Researcher: The target is a GIY-YIG nuclease family protein from Neisseriaceae, and the binder is an antibody Fv.

Target sequence: MSYENILLAVDTLVRSPAVDYYLIGITRDVKGRRASYNSKAIGCKLFYILETDLDADSAIEMEERLFNEVTSNKQRLLYKKYNTLKRDNSHRASFGGRKGEDSNYSVYMAVWVKED

Starting heavy and light chains: VH: QVQLQQSRAELARPGASVKMSCKASGYDFTKKSMQWVKQRPGQALEWIGYIVPILGSTKNNQKFKDKATLTADKSSSTAYMQLSSLTSDDSAVYYCARSQGDAFYWGQGTTLTVSS VL: DIVLTQSPAILSVTPGDSVSLSCRASQSVGNHLHWYQQRSHESPRLLITYANKLESGIPSRFSGNGSGTDFTLNINSVETEDFGMYFCQQGDYLPLTFGGGTKLEIK

The predicted pose of the binder on its target:
Amino acid sequence: MSYENILLAVDTLVRSPAVDYYLIGITRDVKGRRASYNSKAIGCKLFYILETDLDADSAIEMEERLFNEVTSNKQRLLYKKYNTLKRDNSHRASFGGRKGEDSNYSVYMAVWVKED
Amino acid sequence: QVQLQQSRAELARPGASVKMSCKASGYDFTKKSMQWVKQRPGQALEWIGYIVPILGSTKNNQKFKDKATLTADKSSSTAYMQLSSLTSDDSAVYYCARSQGDAFYWGQGTTLTVSS
Amino acid sequence: DIVLTQSPAILSVTPGDSVSLSCRASQSVGNHLHWYQQRSHESPRLLITYANKLESGIPSRFSGNGSGTDFTLNINSVETEDFGMYFCQQGDYLPLTFGGGTKLEIK
């Protein structure tokens, strides 16, 4: 999927009135990351995979570009709905120290929906 | 099989520019970064930089920031490196390499000879 | 920049000998150290990733060890096809850097 299509998908989801807030991240462990966000403490209901099978360089650059884009304009819904606790980029996956094998990174979008 | 087919040897005059190609096959070109490396006899190999084909973004060794320009064409699965303002110091073998984690799988190399 | 110092620069051996090639980093690179073989007029060939992981298709007489700053490539019972250049490369810090190489030659 091209970067432009990834960004379009994020923007389209964020415009839904059902979306309360969201964040974007990268992970080598989709199952573990999804389970962590779906925990009762965090309460994230939706977890979308935007891209798969990236190497570490590609994943870090993608995360950085997407983050900068969605936070670039405080008047946009992309900014307003971005998880306020994570706007300082503190949730970013650490790129340090790979653990032996090729990294297979995915780019994800975690979404909190409004309770109905 | 992963294959990186580099363009033919180049002969150039000082002050000219050359553009080399690296055609990838056997994997999804957009998923892995493409590295470029310079080899001169009697000197250590030098990392030039990489391109992330899905984004078109690059990281360059500071030594090469004004020398080498990295691009990629996703539709042809081809990476390019342009070298500008050539001098005799630019005579070398240039490799493209696909990332394997933070290690490299290498192309066959393109020899550049710069002579007056 | 991380400097990788390989020693010895030249290692002369008889086929059947076992040898160790050294790579020392100027600061810790964890396990992000990789080894390559380059025969005359060929491109580099990946042998070992992440200090000690043997690449598919590489003979088991090759092995690697070390972490942090001190790394070793071992060749048990050198064969005639093993003569050539050997380079280490670190992948932990940009710019990525290479050692100056060790030439393995016939005695």

What site does the antibody face?

Modeller: A largely acidic one, spanning the target's strand around E51 and D53, D55 in a loop, a helix carrying D57, E61, M62 and R65, nearby Y3, and the stretch from R98 to S103. Numbering runs sequentially along each chain, not by an antibody scheme. All structures and effects are computed rather than measured, reflecting how a prediction model rates the interface.

Researcher: What does heavy Q35K do?

Modeller: It ranks higher than the start and becomes the running best. The glutamine hydrogen-bonds to target D57, whereas lysine forms a salt bridge with it. A positive charge plausibly suits this acidic spot better than a neutral amide.

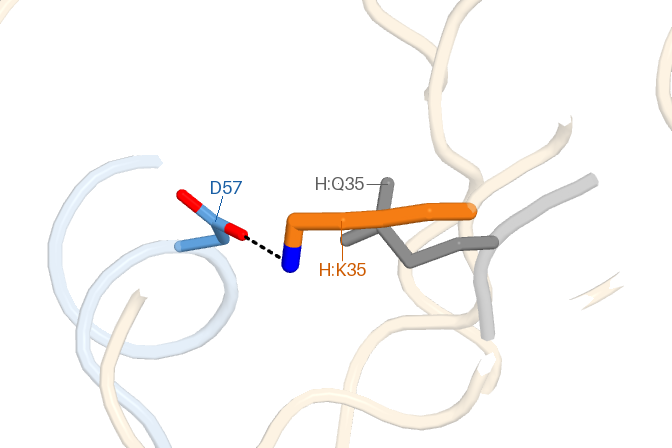
Heavy Q35K beside target D57, with the old side chain in gray, the new one in orange and the target in blue. The close-ups each come from a single predicted structure, whose polar contacts are dashed; only those that persist from model to model count as bonds in the text.

Researcher: And heavy L55V with light D92Y?

Modeller: The pair is predicted to be neutral and is not kept. Valine retains leucine's contacts with target M62 and R65 but gives up Y3 and E61. Light position 92 only grazes target R98 with either side chain.

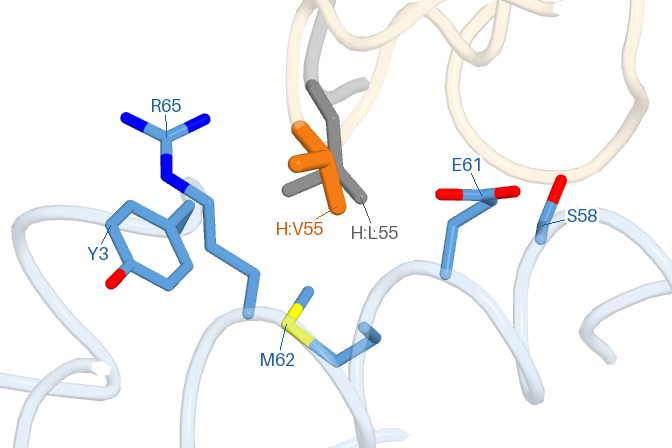
Heavy L55V among target Y3, S58, E61, M62 and R65.

Researcher: How does heavy S33H fare?

Modeller: It ranks far lower than the running best. The serine hydrogen-bonds to target D55 and D57. The mutant cannot be placed reliably on the target, so its contacts are unknown, but a histidine ring may be too bulky here.

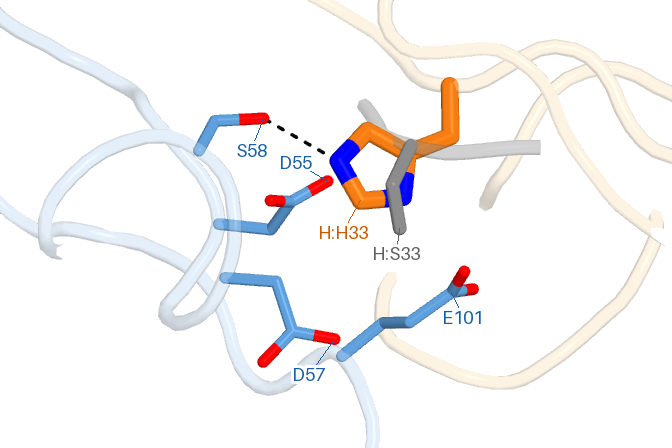
Heavy S33H with target D55, D57, S58 and E101.

Researcher: What about heavy K31R plus light L94F?

Modeller: This mutant is predicted to bind better, and both mutations join the running best. Arginine preserves the salt bridge to target E51 and the hydrogen bond to the T52 backbone, and also reaches L54. Phenylalanine rests against target K99, where leucine had no lasting partner. Either added contact could help, and the credit cannot be divided.

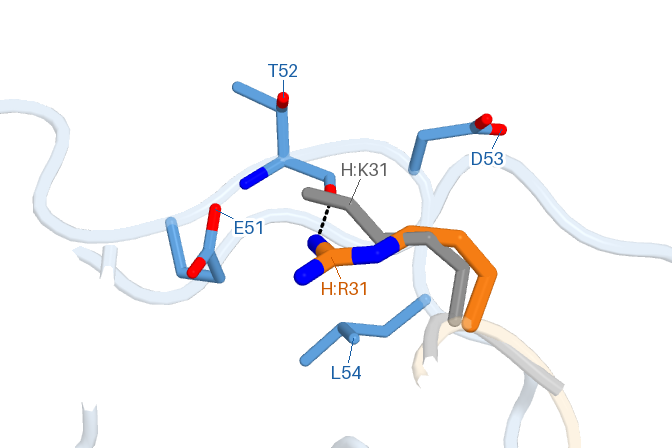
Heavy K31R alongside target E51, T52, D53 and L54.

Researcher: What happens with light D92W?

Modeller: It ranks about level, so the running best stands. Aspartate brushes target K99, and tryptophan hydrogen-bonds to it through its own backbone, which suggests that the large ring adds little.

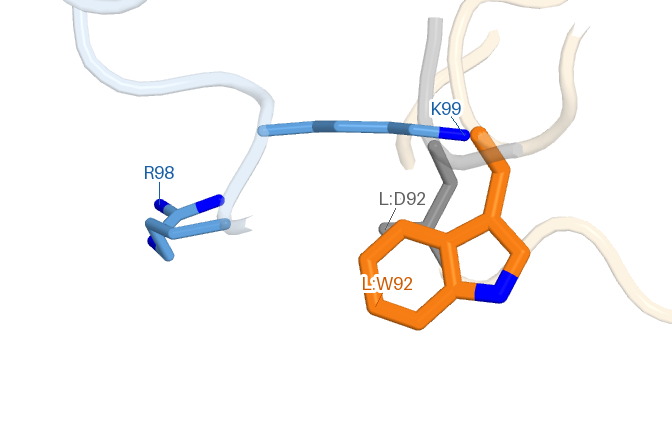
Light D92W near target R98 and K99.

Researcher: And heavy Y50E?

Modeller: That is predicted to be strongly deleterious. Tyrosine lies against target D57, and glutamate puts a negative charge beside that aspartate. Repulsion, together with the loss of the ring's contact, is the likely cause.

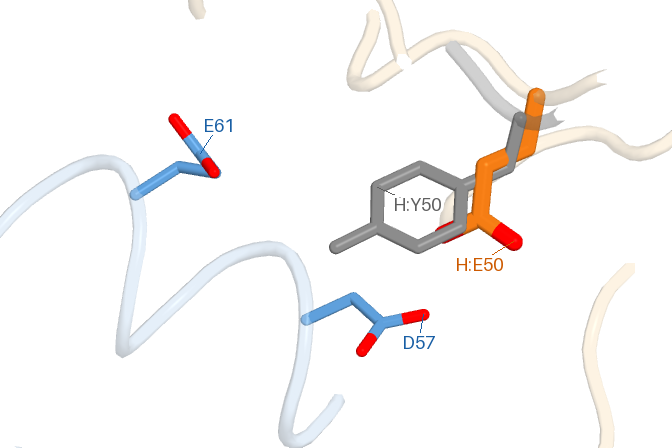
Heavy Y50E with target D57 and E61.

Researcher: Suppose heavy L55V comes with light F94K.

Modeller: The combination ranks lower. Valine holds on to target Y3 and M62 but no longer nestles against E61 or R65. Lysine trades phenylalanine's contact with target K99 for a salt bridge to D57, while heavy S33 loses its hydrogen bond to that same aspartate. The new bridge may displace a useful interaction, though neither mutation is isolated.

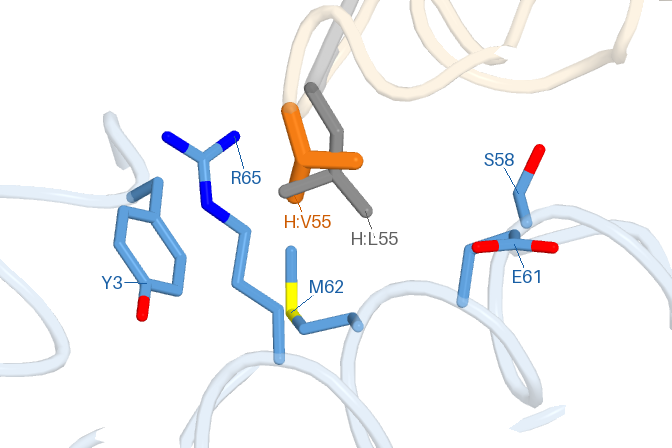
Heavy L55V facing target Y3, E61, M62 and R65.

Researcher: What of heavy K35S and light S28E?

Modeller: Together they are computed to be unfavorable. In the running best, heavy K35 is only marginally in contact with target D57, and serine has no stable contact at all. Light position 28 stays off the target. Both mutations make the binder more negative, which may count against it at an acidic site.

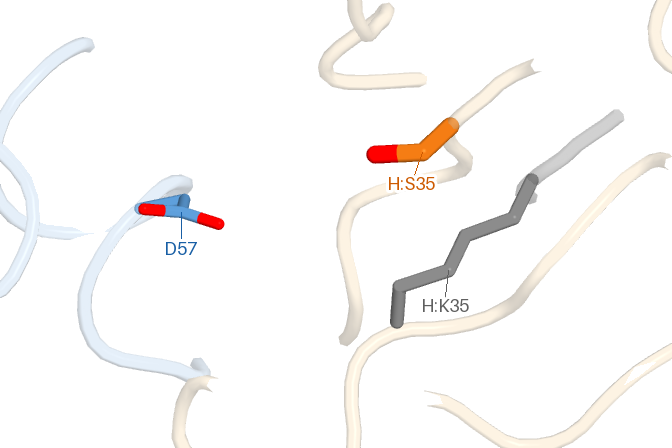
Heavy K35S and target D57.

Researcher: How about heavy Q100N with light D92W?

Modeller: They are predicted to be harmless, but bring no gain and are left behind. Asparagine skims target D102, where glutamine had no steady partner, and light position 92 exchanges a faint contact with target K99 for one with R98. A salt bridge also appears between heavy D102 and target R98, without lifting the rank.

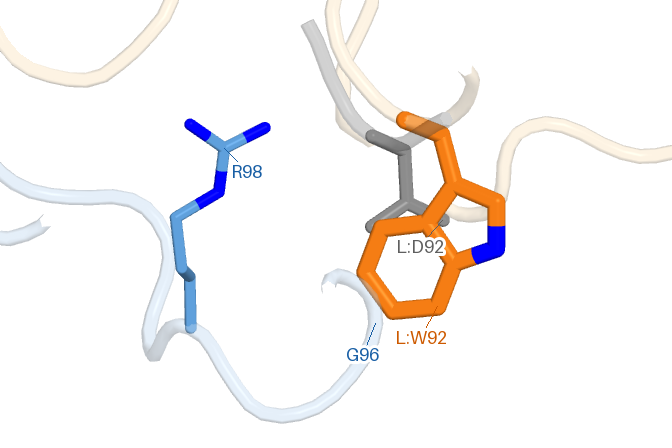
Light D92W near target G96 and R98.

Researcher: And heavy L55Q with light F94W?

Modeller: This mutant is predicted to bind much worse. Glutamine hydrogen-bonds to the backbone of target E61 and still meets M62, but loses leucine's close fit against Y3 and R65. Tryptophan lets go of target K99. Lost packing at either position could contribute.

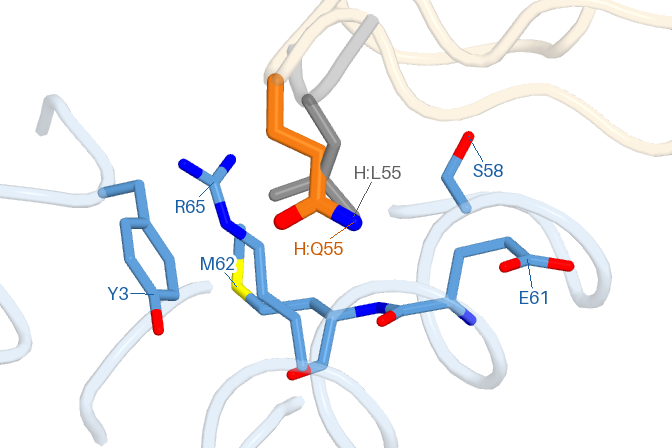
Heavy L55Q among target Y3, E61, M62 and R65.

Researcher: What comes of heavy G101N plus light H32W?

Modeller: The pair ranks lower. Glycine sits at the fringe of target G100 and E101, and asparagine adds a hydrogen bond to the E101 backbone. Tryptophan leans on target K99, where histidine leaned on R98. These contacts do not explain the drop.

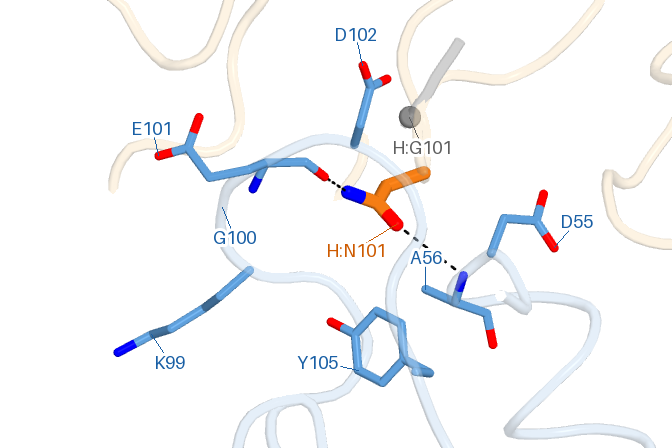
Heavy G101N with target D55, K99, G100, E101 and D102.

Researcher: What about heavy R31L and light F94L?

Modeller: They are predicted to be harmful. Heavy L31 still lies along the target strand but cannot make arginine's salt bridge to E51 or its hydrogen bond to the T52 backbone. Restoring light L94 removes the contact with target K99. Either loss may matter.

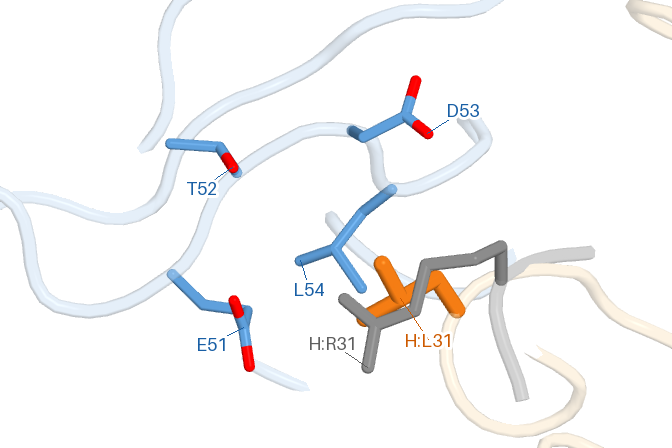
Heavy R31L alongside target E51, T52, D53 and L54.

Researcher: And heavy K35Q with light D92Y?

Modeller: That mutant ranks lower. Glutamine hydrogen-bonds to target D57 in place of lysine's marginal contact. Light Y92 meets target G97 and bonds backbone to backbone with R98, where aspartate only brushed K99. Since Q35K helped on its own, removing the charge is the likelier cause, despite the added contacts.

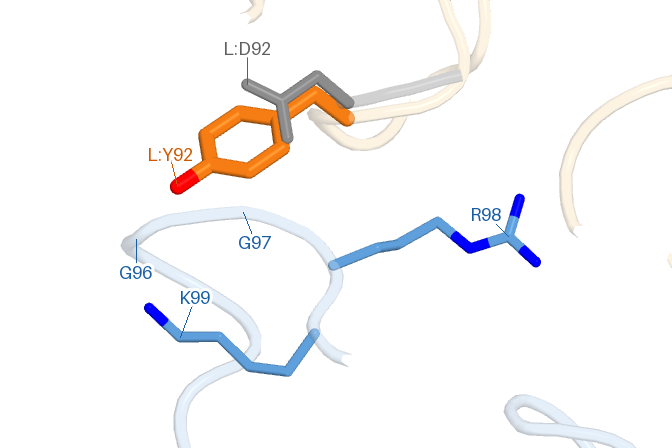
Light D92Y beside target G96, G97, R98 and K99.

Researcher: How do heavy K32Y and heavy L55D do together?

Modeller: They are computed to be unfavorable. Tyrosine stays against target D55 but replaces lysine's hydrogen bond to S103 with simple contact. The new aspartate keeps target Y3 while losing leucine's packing with E61, M62 and R65, and its charge may be unwelcome near E61. The antibody also shifts on the target, further blurring the cause.

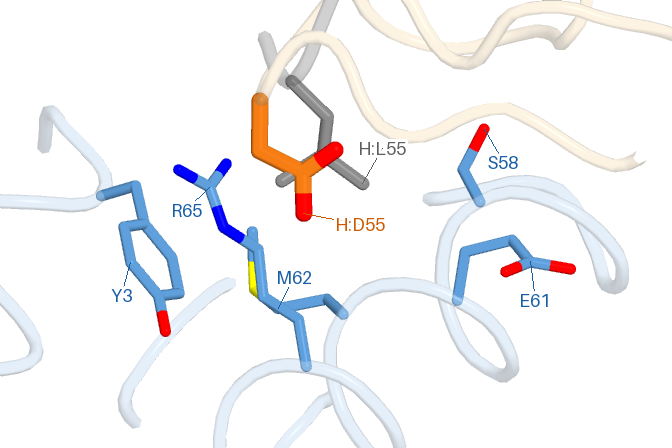
Heavy L55D with target Y3, E61, M62 and R65.

Researcher: What about heavy V52A with heavy L55V?

Modeller: This pair is predicted to be beneficial, and both mutations enter the running best. Alanine stays against target S58 and E61 but leaves D57, and heavy V55 covers target Y3, E61 and M62, holding R65 only through its own backbone. Heavy S33 gains a backbone hydrogen bond to target S58, though its side chain releases D55, and heavy Y50 settles against target E61. Smaller side chains may let the helix sit closer. L55V brought no gain in its earlier pairings, so V52A or the combination may be responsible, but no mutant separates them.

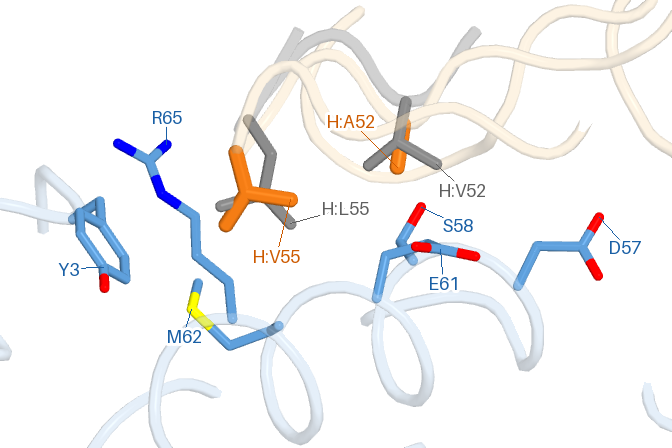
Heavy V52A and L55V with target Y3, D57, S58, E61, M62 and R65.

Researcher: And heavy S33V with heavy V55E?

Modeller: The mutant ranks far lower. Valine keeps serine's backbone hydrogen bonds but lacks the hydroxyl that engages target D57, and the salt bridge that heavy K35 makes to D57 in the running best disappears too. Glutamate gains a salt bridge to target R65 while losing contact with E61. Weakened polar contacts around D57 may outweigh that bridge, or the added acid may itself be costly.

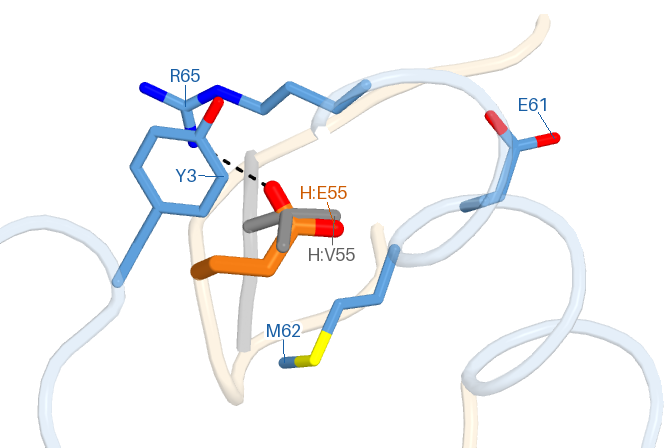
Heavy V55E facing target Y3, E61, M62 and R65.

Researcher: What does heavy V55Y do with light Y93V?

Modeller: The pair is predicted to be very harmful. Heavy Y55 reaches target M1, S2, I6 and E51 while retaining Y3 and M62, but gives up valine's contact with E61. Heavy S33 loses target S58, and heavy I54 loses target M62, suggesting that the ring wedges its neighbors off the helix. Light position 93 has no persistent target contact either way, though an indirect effect is possible.

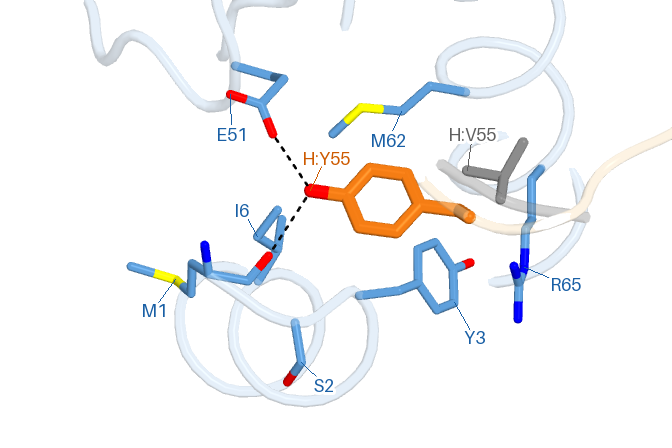
Heavy V55Y among target M1, S2, Y3, I6, E51, M62 and R65.

Researcher: And heavy V55Y with light Y50H?

Modeller: This mutant is predicted to bind worse. Heavy Y55 makes the same contacts as in the previous mutant, with the same losses at heavy S33 and I54, which supports the idea that it is too large. Light H50 abandons tyrosine's hold on target G100 for G97 and R98, so it may also play a part.

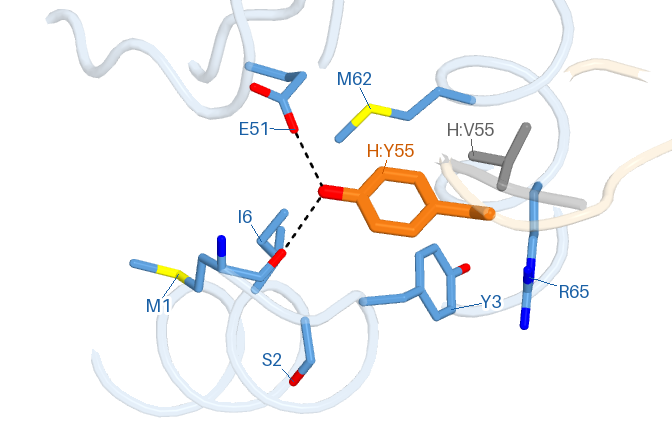
Heavy V55Y with target M1, Y3, I6, E51 and M62.

Researcher: Which design is best overall?

Modeller: The one carrying heavy K31R, Q35K, V52A and L55V with light L94F. It ranks far higher than the start, and its interface is predicted with confidence.

Its sequences: VH: QVQLQQSRAELARPGASVKMSCKASGYDFTRKSMKWVKQRPGQALEWIGYIAPIVGSTKNNQKFKDKATLTADKSSSTAYMQLSSLTSDDSAVYYCARSQGDAFYWGQGTTLTVSS VL: DIVLTQSPAILSVTPGDSVSLSCRASQSVGNHLHWYQQRSHESPRLLITYANKLESGIPSRFSGNGSGTDFTLNINSVETEDFGMYFCQQGDYFPLTFGGGTKLEIK

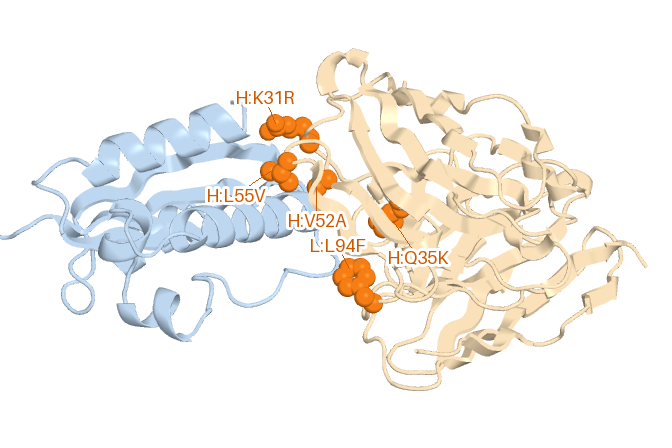
The whole final complex, with the target in pale blue, the binder in pale orange and the side chains that differ from the start as orange spheres.

Researcher: What does this target want from a binder?

Modeller: The predictions favor an interface carried by the first two heavy-chain CDR loops, with positive side chains facing the target's acids: heavy R31 at target E51, heavy K32 at target D102 and heavy K35 at target D57. Around that same D57, they favor a small hydrogen-bonding serine at heavy 33 and an uncharged aromatic tyrosine at heavy 50.

Against target Y3 and the helix face of S58, E61 and M62, they favor compact nonpolar residues, as in heavy A52, I54 and V55. The light chain contributes mainly through Y50 at target G100. Light F94 arrives in a helpful pair but is not among the final contacts, so its role is uncertain, and aromatics at light 92 show no benefit.

The predictions argue most directly against an acid at heavy 50 and histidine at heavy 33. Paired mutants also caution against removing the positive charge at heavy 31 or 35, losing the hydroxyl at heavy 33, or placing a polar, acidic or bulky aromatic side chain at heavy 55, even when it makes new contacts of its own.